# Fitting an antibody to an arginine-rich site on GX123_10760

Arginine is a demanding partner: its charged tip seeks carboxylates and hydrogen-bond acceptors, while its stem can pack against nonpolar groups. This site on the bacterial putative regulatory protein GX123_10760 mixes several arginines with hydrophobic side chains, so an antibody had to accommodate both.

Target sequence: MRMINIGFGNMVSEGRIIAVINPDSAPIRRMVQDARESKTLVDATAGRRMRAVIITDSGSIILSALQPETVAARVREGDKT

Starting antibody Fv: VH: QVQLVQSGAEVKKPGSSVKVSCKASGYTFSNDYVHWVRQAPGQGLEWIGYILVLTGTTEYNQKFKDKATITADESTNTAYMELSSLRSEDTAVYYCARLDDEDDYWGQGTLVTVSS VL: DIQMTQSPSTLSASVGDRVTITCSASSSINELHWYQQKPGKAPKLLIYTISNLQSGVPARFSGSGSGTEFTLTISSLQPDDFATYYCHQRGSFPYTFGQGTKVEVK

Predicted complex (target, then binder):
Amino acid sequence: MRMINIGFGNMVSEGRIIAVINPDSAPIRRMVQDARESKTLVDATAGRRMRAVIITDSGSIILSALQPETVAARVREGDKT
Amino acid sequence: QVQLVQSGAEVKKPGSSVKVSCKASGYTFSNDYVHWVRQAPGQGLEWIGYILVLTGTTEYNQKFKDKATITADESTNTAYMELSSLRSEDTAVYYCARLDDEDDYWGQGTLVTVSS
Amino acid sequence: DIQMTQSPSTLSASVGDRVTITCSASSSINELHWYQQKPGKAPKLLIYTISNLQSGVPARFSGSGSGTEFTLTISSLQPDDFATYYCHQRGSFPYTFGQGTKVEVK
């Protein structure tokens, strides 16, 4: 099982990531609020600005302070092995 | 341009409460944290806590957990901190701040004076 | 709680001096910032994440360190640099500041 660092020592399984999304639009921010209310939100930002919304195959949403491009690059690095 | 504008100075009696506001402009308020920091007269800086505006998620310095309540109103781009059961030791300048690496901006500070 | 201890608490210096301020953490940290504060003003960020110079801050300021020991250096003190300096960590809750170092005219 390959794990991806999403900041502050937090890790997520590469195989469980469905999407990595920029939270700049109102629909995406609403999805985050809905996940908070339904208790399916994991906040891994550790006091830093939210930069990426990670959607998992379980329906849980993980907030990260890493740029979406940085998370995507770490997934690609894993693919090279 | 990023600005954090705080409400004006307050003079309060012991046992009362005060609510300090912090109005943000020039950035996406919902995606960021608002921190609160205090400085008693002639003293250093103390971190009180923060809120992630979008979700209302808070974290507090345990020292202030029963003293401070941090909230935010996304629709008005305003964060709030309420201080309860005021004592003379709560006399300080209170700052709101955005603290994220190079994105570092502070409000002008709000003096809260607690005296009988 | 991670205690941040600055040394010295007060420093008398002249324009042109090299000034070094140290910050010791009670346990290892990976995120440390340096602030400057003048009377009646909010703190101003100088150095973020140990060694990164904030935009608009003069190059005479630099930061270094790792683990539990960190330094802020002013290579040639200028009149505008007489102020109080704070280190600040955001790697572990609660976030904490050093007690401050006042740099005053000799």

All structures came from modelling, and all binding effects were predicted from them rather than measured. Residues are numbered sequentially along each chain, without an antibody numbering scheme. The starting design was the first running best.

## Round 1

Two heavy-chain mutations came together: T to Y at position 55 and D to R at position 101. T55 had touched and hydrogen-bonded to target R36, while D101 formed a salt bridge with target R48.

The pair appeared to impair predicted binding severely, and no reliable pose emerged. Charge reversal beside R48 was a plausible cause, though the bulky tyrosine may have contributed.

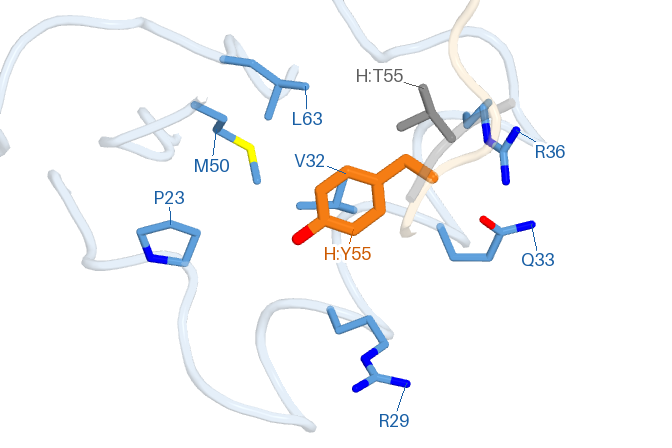
Heavy-chain T to Y at position 55 near target Q33 and R36, with the old side chain gray, the new one orange and target residues blue. Each close-up shows one of several predicted models, with close polar atoms joined by dashes; the text goes by what most predictions agree on, which may be fewer bonds.

## Round 2

The heavy chain received N to G at position 31 and D to G at position 32, in CDR-H1. N31 had hydrogen-bonded to the backbones of target P23 and M50, and D32 lay against target R49.

This variant was predicted to be strongly affinity-lowering. Its placement was uncertain, but adjacent glycines may have loosened the loop besides removing side-chain contacts.

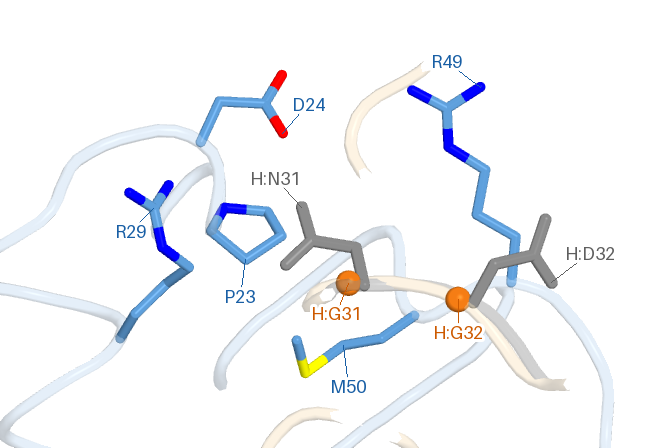
Heavy-chain N to G at position 31 and D to G at position 32, with target P23, R49 and M50.

## Round 3

Heavy-chain N to Y at position 31 replaced the amide beside target P23 and M50 with an aromatic ring.

Predicted binding stayed put, and the running best was unchanged. Tyrosine kept both hydrogen bonds and added packing with target P23 and R29. Heavy-chain E74 gained a salt bridge to target R29 while heavy-chain D103 lost one to target R49, so gains and losses may have cancelled.

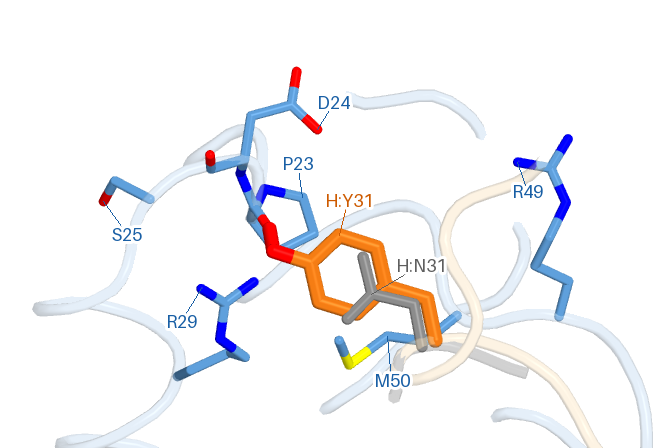
Heavy-chain N to Y at position 31, with target P23, R29 and M50.

## Round 4

In CDR-H2, heavy-chain Y to F at position 50 accompanied L to A at position 54. Y50 had rested on target G47, and L54 nestled among target R29, V32, Q33 and M50.

Here the mutations lowered predicted binding, leaving no dependable pose. Shortening the leucine probably sacrificed hydrophobic packing, although the lost tyrosine hydroxyl could not be excluded.

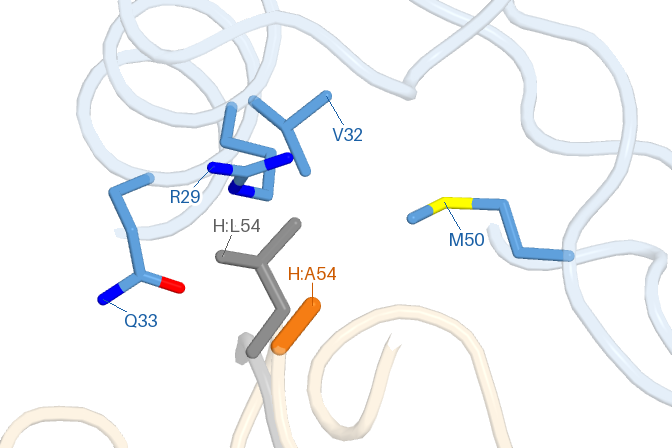
Heavy-chain L to A at position 54, with target R29, V32, Q33 and M50.

## Round 5

Heavy-chain L to F at position 52 enlarged a CDR-H2 residue that had only grazed target D43 and L63.

The variant looked like a better binder in the predictions and became the running best. Phenylalanine settled against target M50 and L63, suggesting that its ring reached a hydrophobic patch that leucine had underfilled. Light-chain R90 also gained packing with target R48.

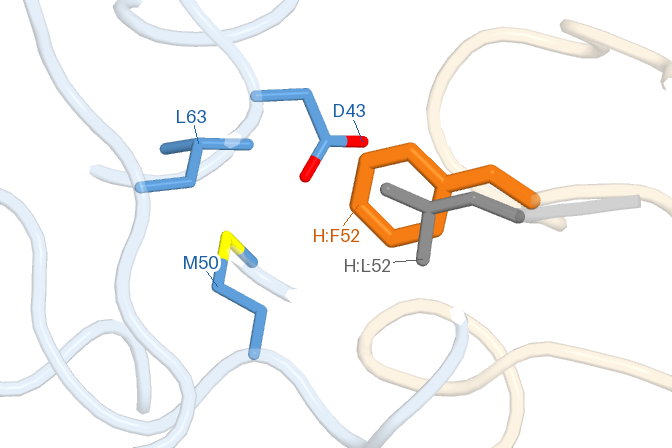
Heavy-chain L to F at position 52, with target D43, M50 and L63.

## Round 6

Heavy-chain N to R at position 31 put a positive charge where asparagine had bonded to target P23 and M50.

The mutation appeared to impair modelled binding greatly. Arginine formed a salt bridge with target D24, but gave up the P23 bond and approached target R49. That loss and the repulsion may have outweighed the new ion pair.

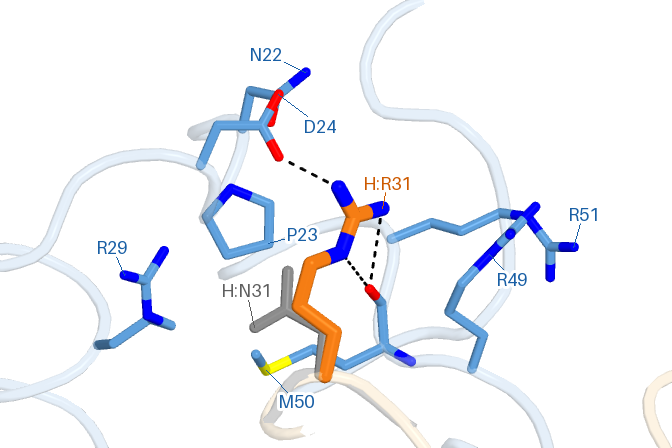
Heavy-chain N to R at position 31, with target P23, D24, R49 and M50.

## Round 7

Heavy-chain D to F at position 32 removed the acid lying against target R49.

The variant was predicted to be sharply affinity-lowering. Phenylalanine still contacted R49, but heavy-chain N31 lost its bond to target P23, and heavy-chain E102 replaced D100 in pairing with target R51. The ring may have disturbed its neighbours while withdrawing useful negative charge.

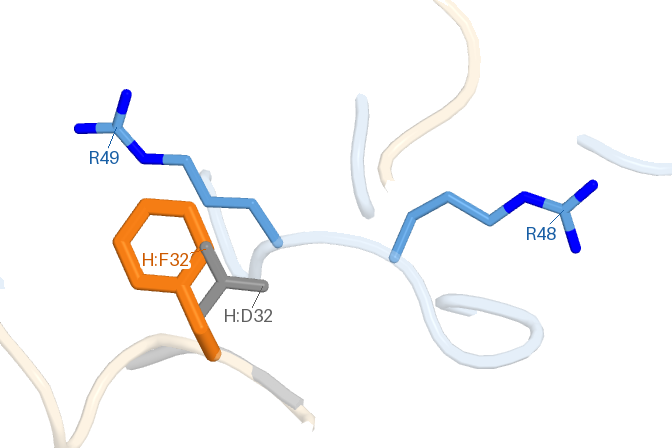
Heavy-chain D to F at position 32, with target R48 and R49.

## Round 8

Heavy-chain N to D at position 31 turned the amide bonded to the target P23 backbone into a carboxylate.

Predicted binding went down. Aspartate paired with target R29 but sat near the acidic target D24 and, lacking a side-chain donor, lost the P23 bond. With both charges present on the target here, either sign seemed to meet repulsion.

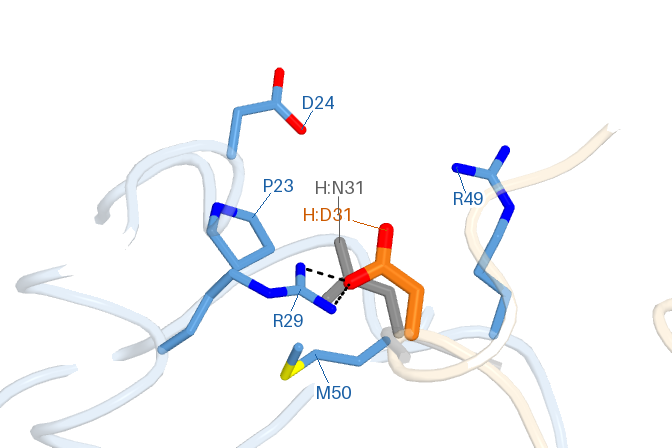
Heavy-chain N to D at position 31, with target P23, D24 and R29.

## Round 9

CDR-H3 received heavy-chain D to W at position 100 and D to Y at position 101. These aspartates had formed salt bridges with target R51 and R48, respectively.

Here the pair lowered predicted binding substantially. Tryptophan lay against target R48 and R49, tyrosine merely brushed R48, and heavy-chain H35 lost its bond to the target G47 backbone. Aromatic packing apparently could not replace the ion pairs.

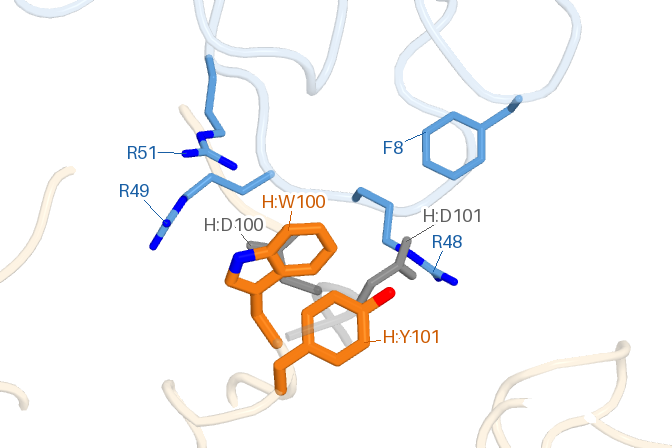
Heavy-chain D to W at position 100 and D to Y at position 101, with target R48, R49 and R51.

## Round 10

Heavy-chain N to W at position 31 brought the largest side chain to the contact with target P23 and M50.

In the predictions, this looked like a far worse binder than the running best. Its direct contacts matched those of tyrosine, yet heavy-chain L54 lost its backbone hydrogen bond to target Q33. The larger ring may have nudged CDR-H2, though the contacts hardly explained so large a drop.

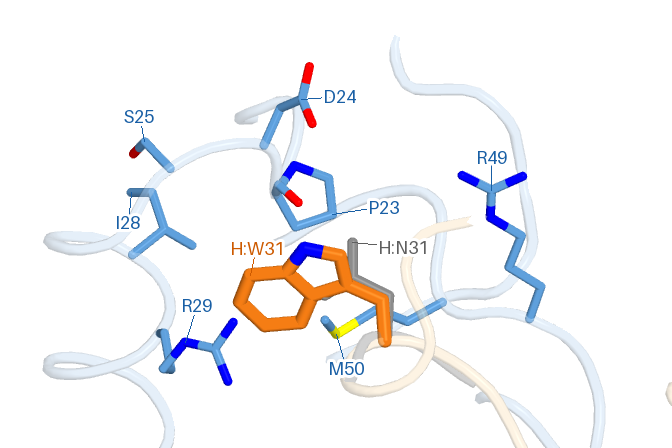
Heavy-chain N to W at position 31, with target P23, R29 and M50.

## Round 11

The light chain received E to Q at position 31 and Y to F at position 95. E31, in CDR-L1, had formed a salt bridge with target R48, while Y95, in CDR-L3, skimmed target A46 and G47.

The pair appeared to improve predicted binding and joined the running best. Glutamine hydrogen-bonded to R48 and touched target F8, while phenylalanine remained peripheral. Heavy-chain Y33 gained packing with target T45. With heavy-chain D101 already countering R48, a neutral amide may have suited this spot, but neither mutation was tested alone.

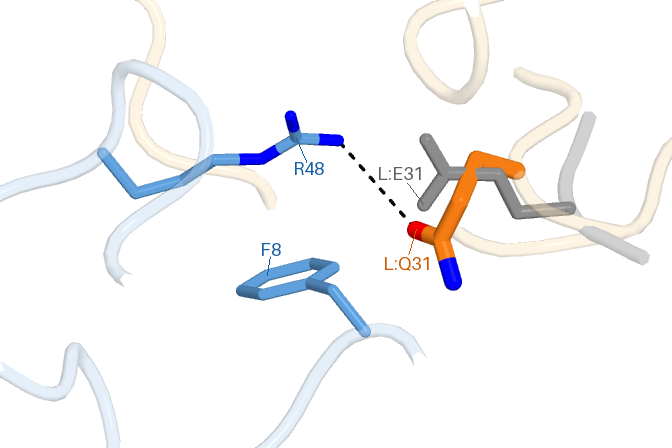
Light-chain E to Q at position 31, with target F8 and R48.

## Round 12

Heavy-chain Y to S at position 33 came with Y to H at position 50. Y33 had hydrogen-bonded to target D43 and T45 and contacted G47 and R48; Y50 also touched G47.

This variant was predicted to be affinity-enhancing and became the running best. Serine retained only the G47 contact, and histidine scarcely reached it. Elsewhere, heavy-chain D100 met target R48, heavy-chain D103 paired with target R51, and light-chain F93 met target A46. Together, the smaller residues may have let neighbouring loops settle closer.

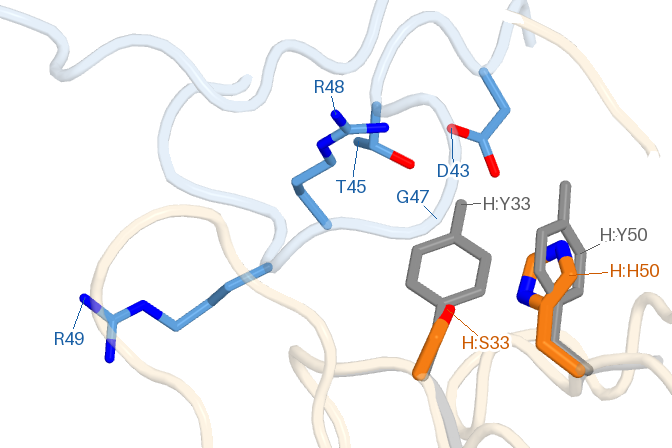
Heavy-chain Y to S at position 33 and Y to H at position 50, with target D43, T45 and G47.

## Round 13

The heavy chain received L to E at position 54 and L to R at position 99. L54 had sat among target R29, V32, Q33 and M50, whereas L99 only grazed target G47 and R48.

Predicted binding went down steeply, and the pose could not be trusted. Either a carboxylate against hydrophobic residues or an arginine near R48 could have been responsible.

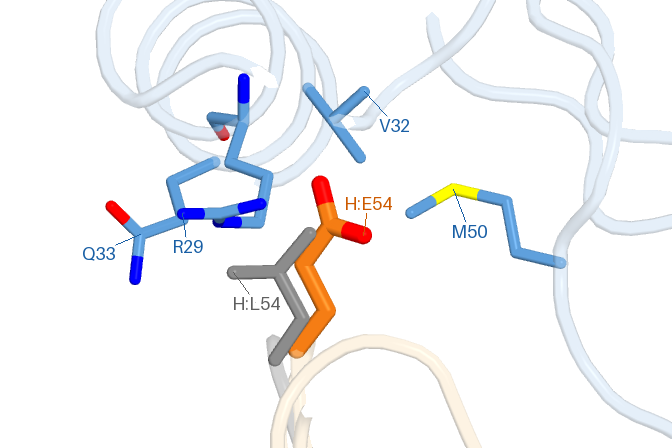
Heavy-chain L to E at position 54, laid onto the earlier design's pose, with target R29, V32, Q33 and M50.

## Round 14

Heavy-chain N to V at position 31 exchanged the amide bonded to target P23 for a compact nonpolar group.

Here the mutation kept predicted binding steady, so asparagine remained. Valine lost the P23 bond but preserved the backbone bond to target M50 and contacted target R29 and R49. The P23 bond thus seemed dispensable when an uncharged residue supplied packing instead.

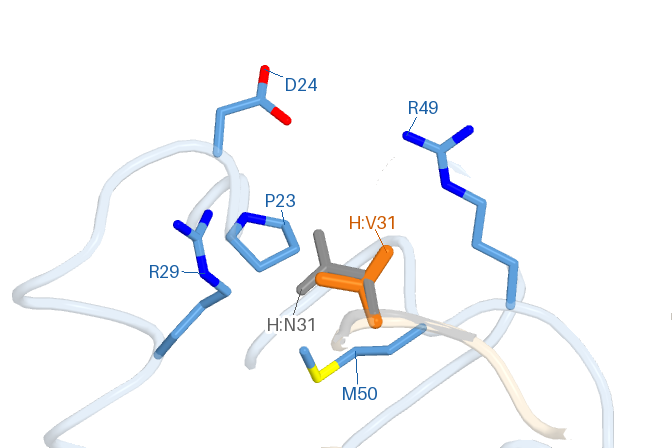
Heavy-chain N to V at position 31, with target P23, R29, R49 and M50.

## Round 15

Heavy-chain N to W at position 31 was combined with D to E at position 32. The original residues had engaged target P23, M50 and R49.

The variant looked like a much worse predicted binder than the running best. Glutamate formed a salt bridge with R49, but the pose shifted. Tryptophan lay against target R29, V32 and M50 without either hydrogen bond, and heavy-chain L54 lost hold of target R29 and Q33. The ring may have intruded on the leucine's site.

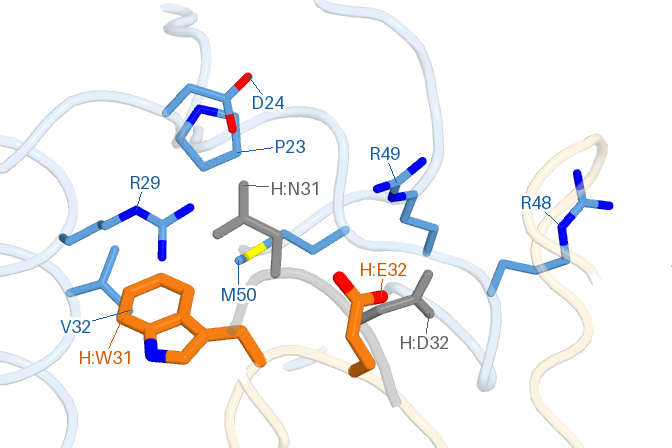
Heavy-chain N to W at position 31 and D to E at position 32, with target R29, V32, R49 and M50.

## Round 16

Heavy-chain N to W at position 31 was paired with R to D at position 98. N31 had bonded to target P23 and M50, and R98, in CDR-H3, sat near the like-charged target R49.

The pair appeared to impair predicted binding heavily. Aspartate made no lasting target contact, although heavy-chain D32 gained a salt bridge to R49. Tryptophan touched target P23, R29 and M50, and heavy-chain L54 again lost its bond to target Q33. Tryptophan was the likelier cause, leaving the effect of the charge reversal unresolved.

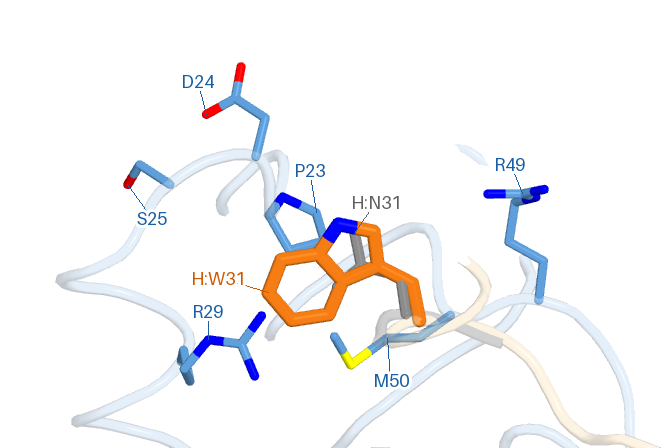
Heavy-chain N to W at position 31, with target P23, R29 and M50.

## What the predictions favor

The overall best came from round 12. It carried heavy-chain S33, H50 and F52 with light-chain Q31 and F95, had a confidently modelled interface, and was predicted to bind far better than the start.

Final sequence: VH: QVQLVQSGAEVKKPGSSVKVSCKASGYTFSNDSVHWVRQAPGQGLEWIGHIFVLTGTTEYNQKFKDKATITADESTNTAYMELSSLRSEDTAVYYCARLDDEDDYWGQGTLVTVSS VL: DIQMTQSPSTLSASVGDRVTITCSASSSINQLHWYQQKPGKAPKLLIYTISNLQSGVPARFSGSGSGTEFTLTISSLQPDDFATYYCHQRGSFPFTFGQGTKVEVK

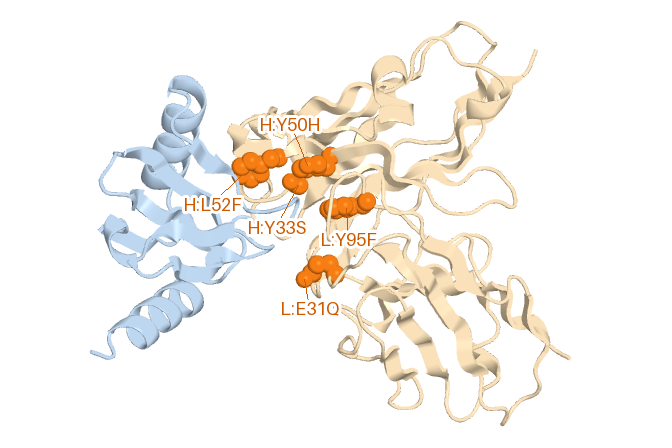
The whole final complex, with the target pale blue, the antibody pale orange and side chains that differ from the start as orange spheres.

The predictions favored hydrophobic anchors in CDR-H2: an aromatic ring at heavy-chain 52 for target M50 and L63, and leucine at heavy-chain 54 for the helix bearing target V32. They also favored keeping heavy-chain aspartates 32, 100, 101 and 103 facing target R48, R49 and R51. Heavy-chain 31 suited an uncharged residue smaller than tryptophan, with its backbone bonded to target M50.

Smaller residues at heavy-chain 33 and 50, near target G47, were favored as a pair, as were light-chain glutamine 31 beside target F8 and R48 and phenylalanine 95. The changes to avoid were charge or tryptophan at heavy-chain 31, paired glycines in CDR-H1 and aromatics replacing the interface aspartates. On evidence from double mutations only, so were shrinking or charging heavy-chain L54 and adding arginine near target R48.